# Substitutions in a minibinder directed at MobA

The target was the bacterial protein MobA, represented by a sequence that may cover only one domain. Its site comprised a largely helical surface and the neighbouring loops, with nonpolar residues set among charged ones.

Target sequence: MIVKKVPNPKKSASKAQRIGQLTSYVRSPESESPQEKCLYAGARGFMMDDPKSQTAEMIALSQEAVRSKDTINHYVLSWREGEQPSPEQVEEAVSIFMDELGWKDHQAIYGLHSYTDNIHLHIVINRVHPETLKIVEKNRGFDIELAHKAIARIEHAQG

Starting sequence of the 64-residue minibinder: DDEEDFEELVDLLIYFIERARGGPISKEEYRKLVRKFKNPDEVIEFFREFFREQWRKFRRRRRQ

Folding the sequences together gives this model.
């Protein structure tokens, strides 16, 4: 299993515009990438159960970090060649990943994508905690170390 | 780009209000909201305050 962090956009987009674009891509990638399909989608940490409301909630919570232009992190988890996780395995992977990175109760939107024969999971996480209204950055912001630890836990659980 | 963000934010705010109350807002309420907002920052600020209110209600229901 491999984890990659997608860099934040270099061009200035509003928090709202970025969140809208990311959540739309994660759930319905075909307009941005015609050969890419979303096989399974999920969400965590929201009051409402529909996609549009969840995008609105993520935008609203992101505004609490008034001095930060970007509160959203985007990760891609890739299973081994020929492996496709079940919905239950996707939910387990998201749980472990968010717990390890210190965002257990945070908002997240995620989608399992296929691109040709490659299967990968997009996870879009809001770093603003819904109770404290502050950004959480475990391990002094060195999240890649935590991401590798999370991958090892996921592989152990699913192995 | 700011003009597209403004319209999209207003539409999202209206949608979220309707979901939170369980029904459509009136034409008069819509006009009042649209008249309040002169720029995206005002839409964003209203969005933030409305979310805080809904979250407080949501937390209270979960604890009961």
């Amino acid at each position: 299993m491999i984890v990659k962090k997608v860099p934040n956009p270099k061009k200035s987009a509003s928090k709202a515009q970025r969140i809208g674009q990311l959540t739309s891509y994660v759930r319905s990638p075909e307009s941005e990438s015609p050969q890419e399909k979303c096989l399974y989608a999920g969400a965590r940490g929201f009051m409402m159960d529909d996609p549009k409301s969840q995008t609105a909630e993520m935008i609203a919570l992101s505004q609490e970090a008034v001095r930060s232009k970007d509160t959203i992190n985007h990760y891609v988890l890739s299973w081994r060649e020929g492996e496709q996780p079940s919905p239950e395995q996707v939910e387990e992977a998201v749980s472990i990943f968010m717990d390890e990175l210190g965002w257990k109760d945070h908002q997240a939107i995620y989608g399992l994508h296929s691109y040709t024969d490659n299967i990968h999971l997009h996870i879009v996480i809001n770093r603003v905690h819904p109770e404290t209204l502050k950004i959480v950055e475990k391990n002094r912001g060195f999240d890649i170390e935590l991401a590798h630890k999370a991958i090892a836990r996921i592989e152990h659980a699913q192995g | 780009d700011d003009e597209e963000d403004f319209e999209e934010l207003v539409d999202l705010l209206i949608y979220f209000i309707e979901r939170a109350r369980g029904g459509p807002i009136s034409k008069e309420e819509y006009r009042k909201l649209v008249r309040k907002f002169k720029n995206p920052d005002e839409v964003i600020e209203f969005f933030r305050e409305f979310f805080r209110e809904q979250w407080r209600k949501f937390r209270r229901r979960r604890r009961q």

All structures and binding outcomes below are computational estimates, and none was measured. Each step was compared with the template, the best design up to that point.

## Step 1: W55F

W55F, in binder helix 3, left the ranking about where it was and was not kept. Phenylalanine preserved the packing against target Met47, Pro130 and Glu131 but lacked tryptophan's hydrogen bond to Glu131, suggesting that this bond contributed little.

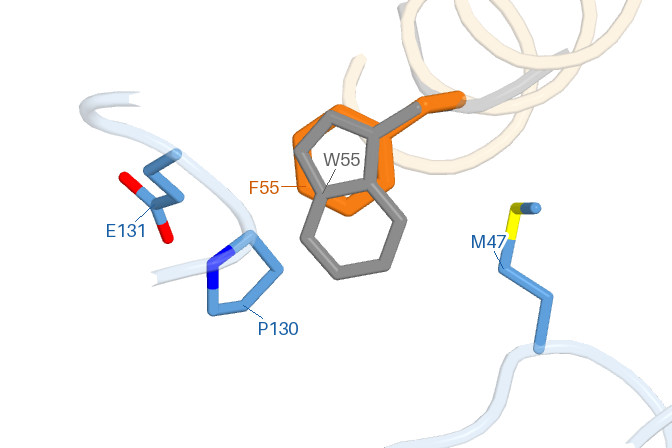
W55F is shown with the old side chain in gray, the new one in orange, and target Met47, Pro130 and Glu131 in blue. These views use one predicted model apiece and draw its polar contacts as dashes; a bond that most other predictions lack is treated as absent in the text.

## Step 2: R19P

With R19P in helix 1, the design ranked far worse and was discarded. Arginine had formed salt bridges with target Asp49 and Asp50, whereas the variant could not be placed reliably on MobA. Proline removed the charge and, lacking a backbone NH, may also have distorted the helix.

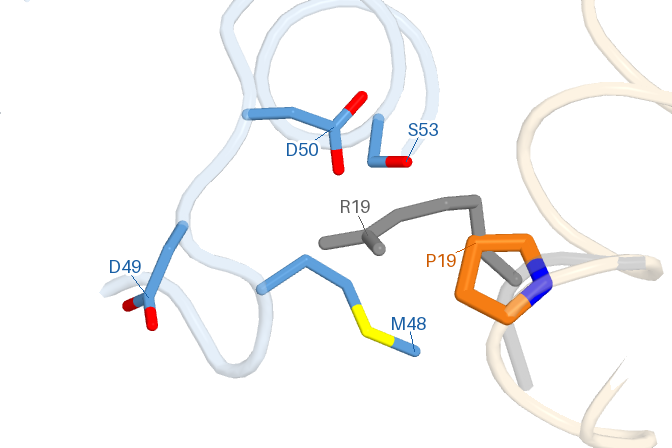
R19P is shown beside target Met48, Asp49, Asp50 and Ser53.

## Step 3: Y15M, F16L and F58G

Together, Y15M, F16L and F58G sharply decreased predicted affinity, so the template stood. Binder Tyr15 had hydrogen-bonded to target Asp50, binder Phe16 had lain against target Met48, Ser53, Ala56 and Glu57, and binder Phe58 had covered target Met47. Without these aromatic rings no dependable binding arrangement emerged, and the loss could not be assigned to one substitution.

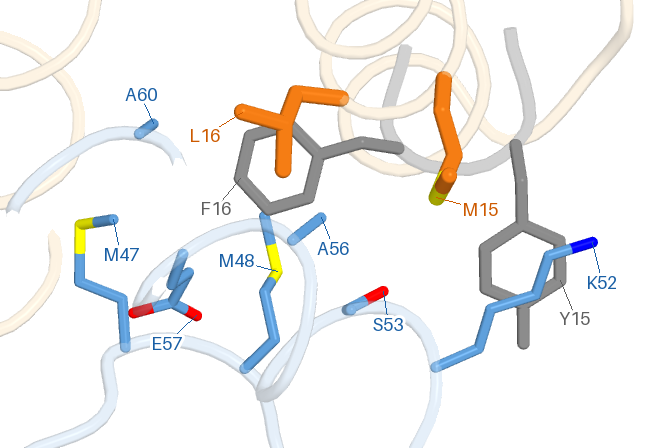
Y15M and F16L appear with target residues including Met48, Lys52, Ser53, Ala56 and Glu57.

## Step 4: F51H

F51H in helix 3 strengthened the modelled interaction and entered the template. Histidine retained contact with target Met47, Glu57 and Ala60, though not Leu61. Elsewhere, binder Arg19 reached target Met48, and binder Phe16 left target Ser53. A smaller, polar ring may be a better neighbour for the acidic Glu57, although no new hydrogen bond appeared.

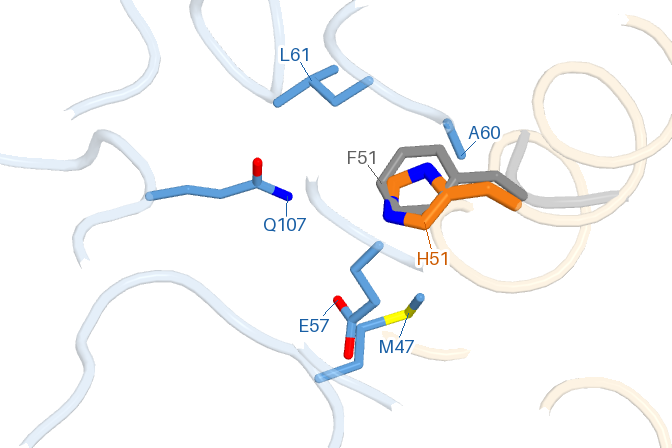
F51H is shown among target Met47, Glu57, Ala60, Leu61 and Gln107.

## Step 5: F47S

The helix 3 substitution F47S was predicted to weaken binding and was dropped. Binder Phe47 had rested on target Ala56 and Ala60, while serine only grazed Ala60. A short, polar side chain probably left this nonpolar patch poorly covered.

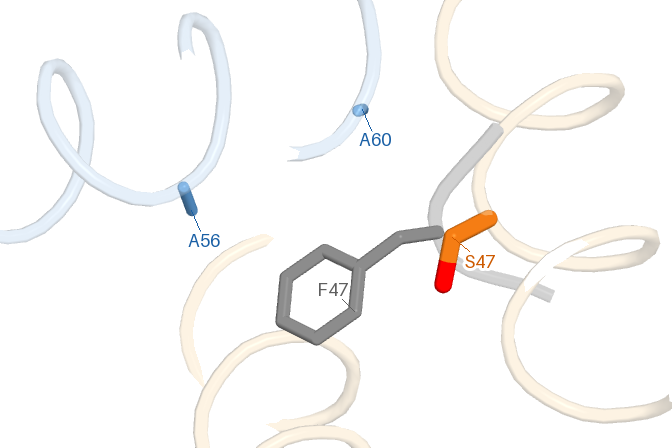
F47S is shown opposite target Ala56 and Ala60.

## Step 6: F47M

Predicted affinity increased with F47M, which joined F51H in the template. The new methionine kept the contact with target Ala56 and exchanged Ala60 for Ile59, while binder Arg19 lost its contact with target Met48. Unlike serine, methionine is long and nonpolar, and its flexibility may fit this surface better than a rigid ring.

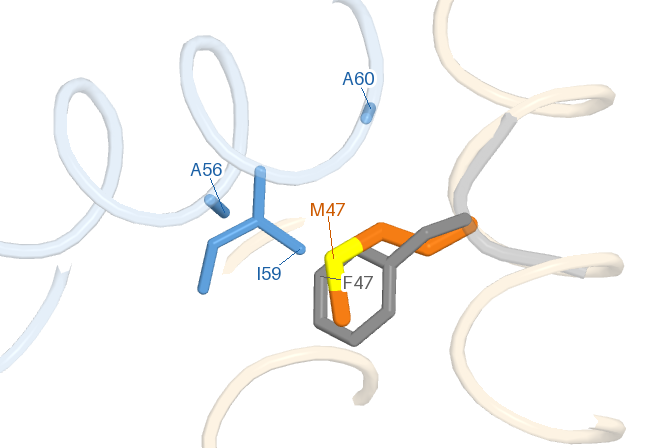
F47M is shown with target Ala56, Ile59 and Ala60.

## Step 7: F58W

F58W in helix 3 made no appreciable difference to predicted binding, and the template was unchanged. Both rings lay against target Met47, so the larger side chain found no additional partner.

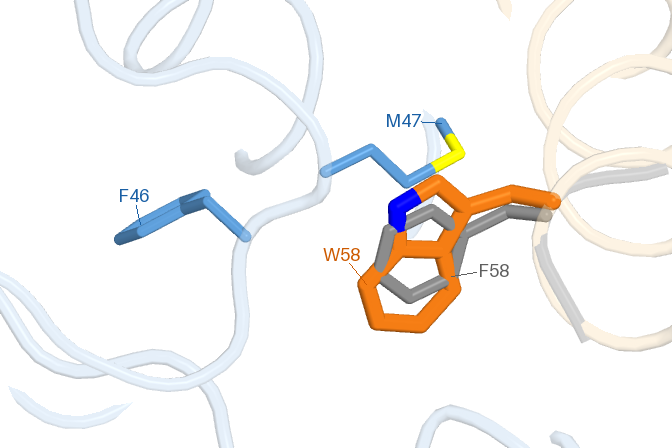
F58W appears beside target Phe46 and Met47.

## Step 8: L12A

By the model, L12A in helix 1 made the design much less likely to bind, and leucine stayed. Leucine had contacted target Lys52 and Ala56, whereas alanine met Ala56 and Ile59. Binder Tyr15 lost its hydrogen bond to target Asp50, binder Phe16 traded target Ala56 for Met47, and binder Glu8 gained a hydrogen bond to the backbone of target Gln17. These scattered changes suggested that leucine's bulk helped position the helix.

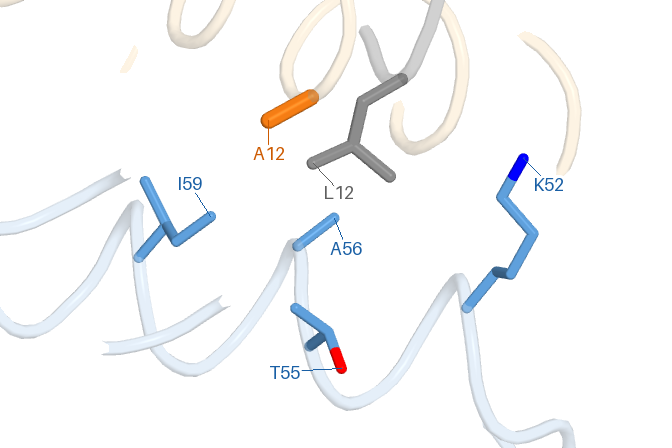
L12A is shown with target Lys52, Thr55, Ala56 and Ile59.

## Step 9: D5N

The D5N variant ranked level with the template and was not adopted. Aspartate, early in helix 1, had hydrogen-bonded to target Gln17, which asparagine scarcely reached. That bond appeared dispensable.

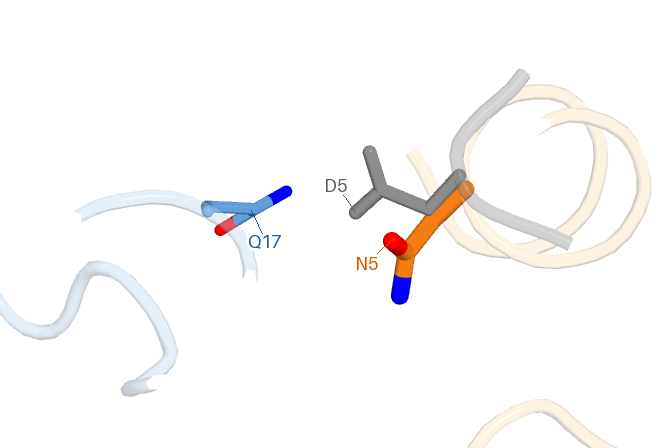
D5N is shown next to target Gln17.

## Step 10: E45K, R48K and R52L

The modelled interaction grew weaker with E45K, R48K and R52L in helix 3, and none was retained. Binder position 45 had little target contact before or after. Binder Lys48 still lay against target Gln63 and Glu64, and binder Leu52 met target Leu133, but both arginine salt bridges to Glu64 disappeared.

Binder His51 gained a hydrogen bond to target Glu57 while losing target Met47, and binder Trp55 lost its packing against target Glu131. The missing salt bridges were a plausible cause, but the substitutions were not separated.

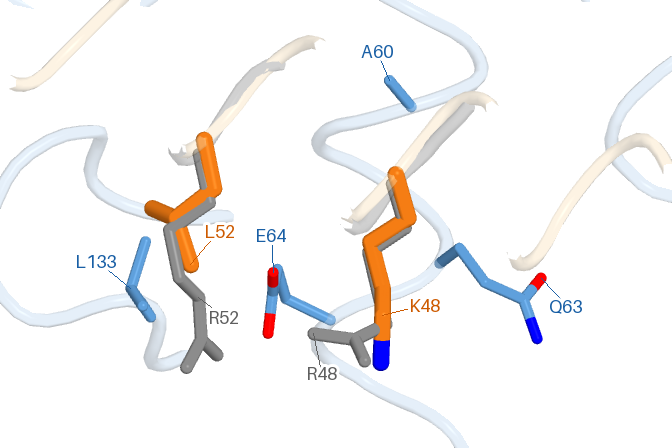
R48K and R52L are shown with target Ala60, Gln63, Glu64 and Leu133.

## Step 11: E8W, Y15H and I44L

The combination of E8W, Y15H and I44L ranked better and became the template. In helix 1, Glu8 had lacked a consistent partner, whereas tryptophan lay across target Ala16, Gln17, Gly20 and Ile59. Binder His15 kept tyrosine's hydrogen bond to target Asp50 and added one to Ser53. In helix 3, Leu44 contacted target Gln63 as isoleucine had.

Binder Asp11 also gained a salt bridge to target Lys52, binder Phe16 and Arg52 reached target Met47 and Leu133 respectively, and binder Leu12 left target Ala56. Both the newly covered surface and the added polar pairing may have helped, but no substitution could be credited alone.

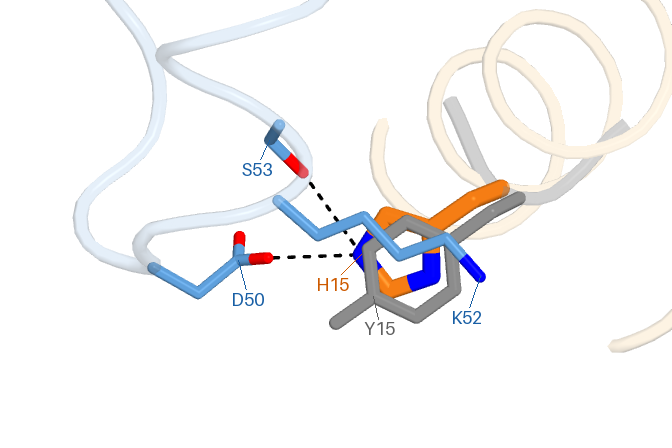
Y15H is shown with target Asp50, Lys52 and Ser53.

## Step 12: F16L

Alone, F16L left predicted affinity essentially unchanged, so phenylalanine remained. Its ring had touched target Met47, Met48, Ala56 and Glu57. Leucine reached Ser53 and Ala56, while binder Arg19 picked up target Met48. This tolerance suggested that F16L was not the sole cause of the loss in step 3, although the template had since changed.

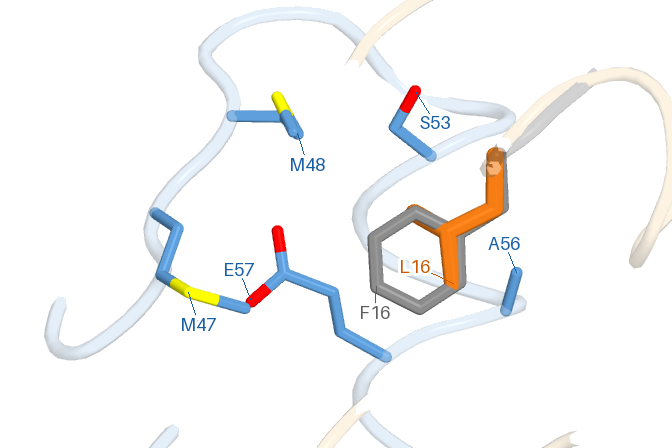
F16L appears among target Met47, Met48, Ser53, Ala56 and Glu57.

## Step 13: R52K

R52K was neutral in the ranking and was not carried forward. Lysine maintained contact with target Leu133 but lost the salt bridge to Glu64. That bridge was perhaps expendable because binder Arg48, absent in step 10, was still available to pair with Glu64.

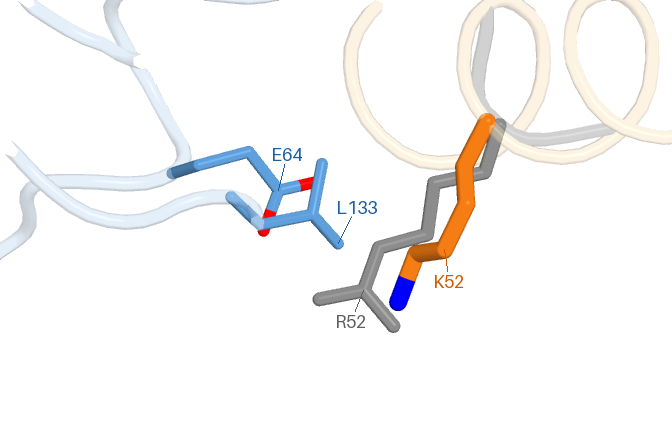
R52K is shown beside target Glu64 and Leu133.

## Step 14: W55F

On the updated template, W55F again had little effect on predicted binding, and tryptophan was retained. Packing against target Met47, Pro130 and Glu131 persisted without the hydrogen bond, although binder Phe16 lost target Met47. Either aromatic ring seemed sufficient here.

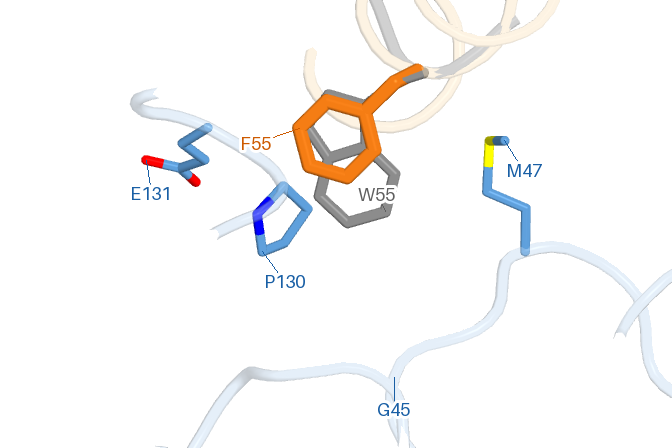
W55F is shown with target Gly45, Met47, Pro130 and Glu131.

## Step 15: R19E, Q54N and F58L

Predicted affinity decreased with R19E, Q54N and F58L, and the set was rejected. Binder Asn54 and Leu58 still contacted target Met47. Binder Glu19, however, lost the salt bridges to target Asp49 and Asp50 and brought a negative charge close to Asp50.

Binder His15 also lost its hydrogen bond to target Ser53, and binder Trp55 its packing against target Glu131, while binder Met47 gained target Ala60. Charge reversal was a likely contributor, consistent with step 2, but was not tested alone.

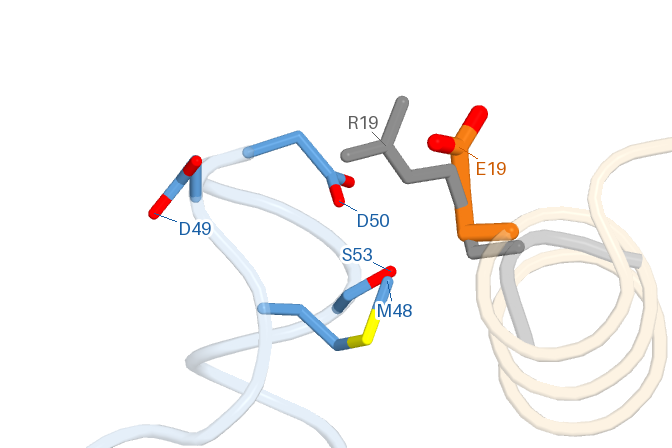
R19E is shown beside target Met48, Asp49, Asp50 and Ser53.

## Step 16: L12W

L12W ranked worse, leaving leucine in place. In this template leucine contacted only target Lys52. Tryptophan added Thr55, Ala56 and Ile59, and binder Met47 gained target Ala60, so the contacts alone did not explain the decline. Together with L12A, the result suggested a position suited to a medium-sized side chain.

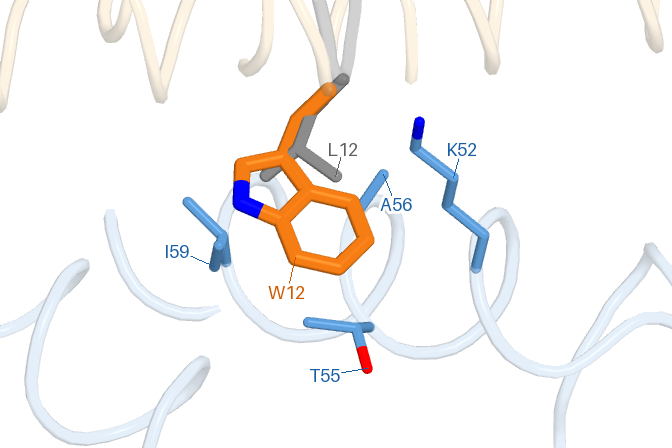
L12W appears with target Lys52, Thr55, Ala56 and Ile59.

## Step 17: F58W

When F58W was repeated, the modelled interaction held steady and the template was kept. Tryptophan, like phenylalanine, touched only target Met47, again with no evident benefit from its size.

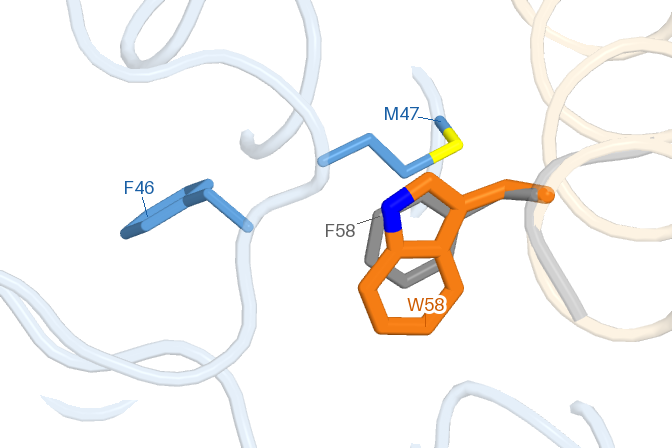
F58W is shown next to target Phe46 and Met47.

## Step 18: R59L

R59L, late in helix 3, ranked about the same and was not adopted. Leucine stayed against target Glu131 without arginine's salt bridge, and the hydrogen bond from binder Trp55 to that residue also disappeared. As with W55F, polar pairing with Glu131 appeared to matter little.

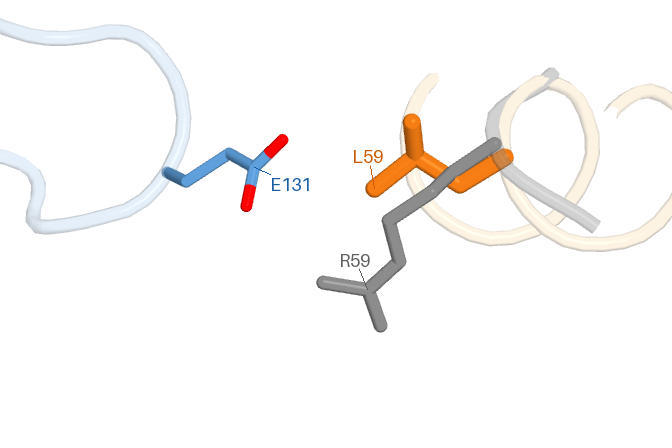
R59L is shown beside target Glu131.

## The final design

The best design was the template from step 11, carrying E8W, Y15H, I44L, F47M and F51H. It ranked far better than the starting design, and its interface was predicted with confidence.

Final sequence: DDEEDFEWLVDLLIHFIERARGGPISKEEYRKLVRKFKNPDEVLEFMREFHREQWRKFRRRRRQ

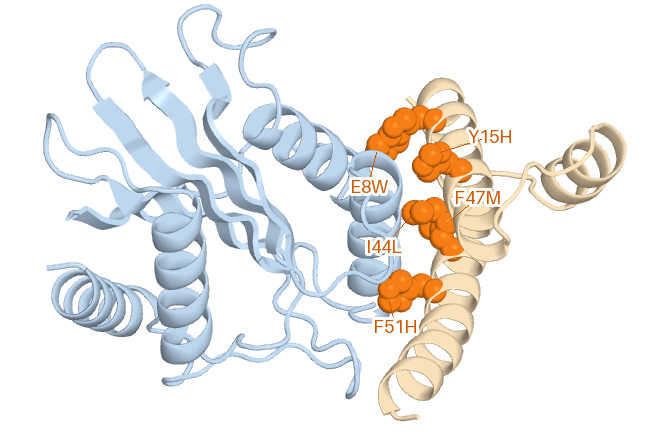
The whole final complex is shown with MobA in pale blue, the binder in pale orange, and side chains that differ from the start as orange spheres.

## What the predictions favored

Binder helices 1 and 3 carried the interface. In helix 1, the predictions favored a medium-sized nonpolar residue at position 12 and arginine at 19, facing target Asp49 and Asp50. Tryptophan at 8 and a hydrogen-bonding histidine at 15 were favored as a set with leucine at 44.

In helix 3, they favored a flexible nonpolar methionine at 47 against target Ala56 and Ile59, histidine at 51 beside target Glu57, and probably arginine at 48 to pair with target Glu64. Binder positions 16, 55 and 58 tolerated the hydrophobic replacements tried singly, and the polar bonds from positions 5, 52, 55 and 59 each seemed dispensable.

By these predictions, the binder changes to avoid were alanine or tryptophan at 12, serine at 47, and proline or probably an acidic residue at 19. Combined substitutions also argued against losing both salt bridges to target Glu64, or removing the aromatic rings at binder positions 15, 16 and 58 together.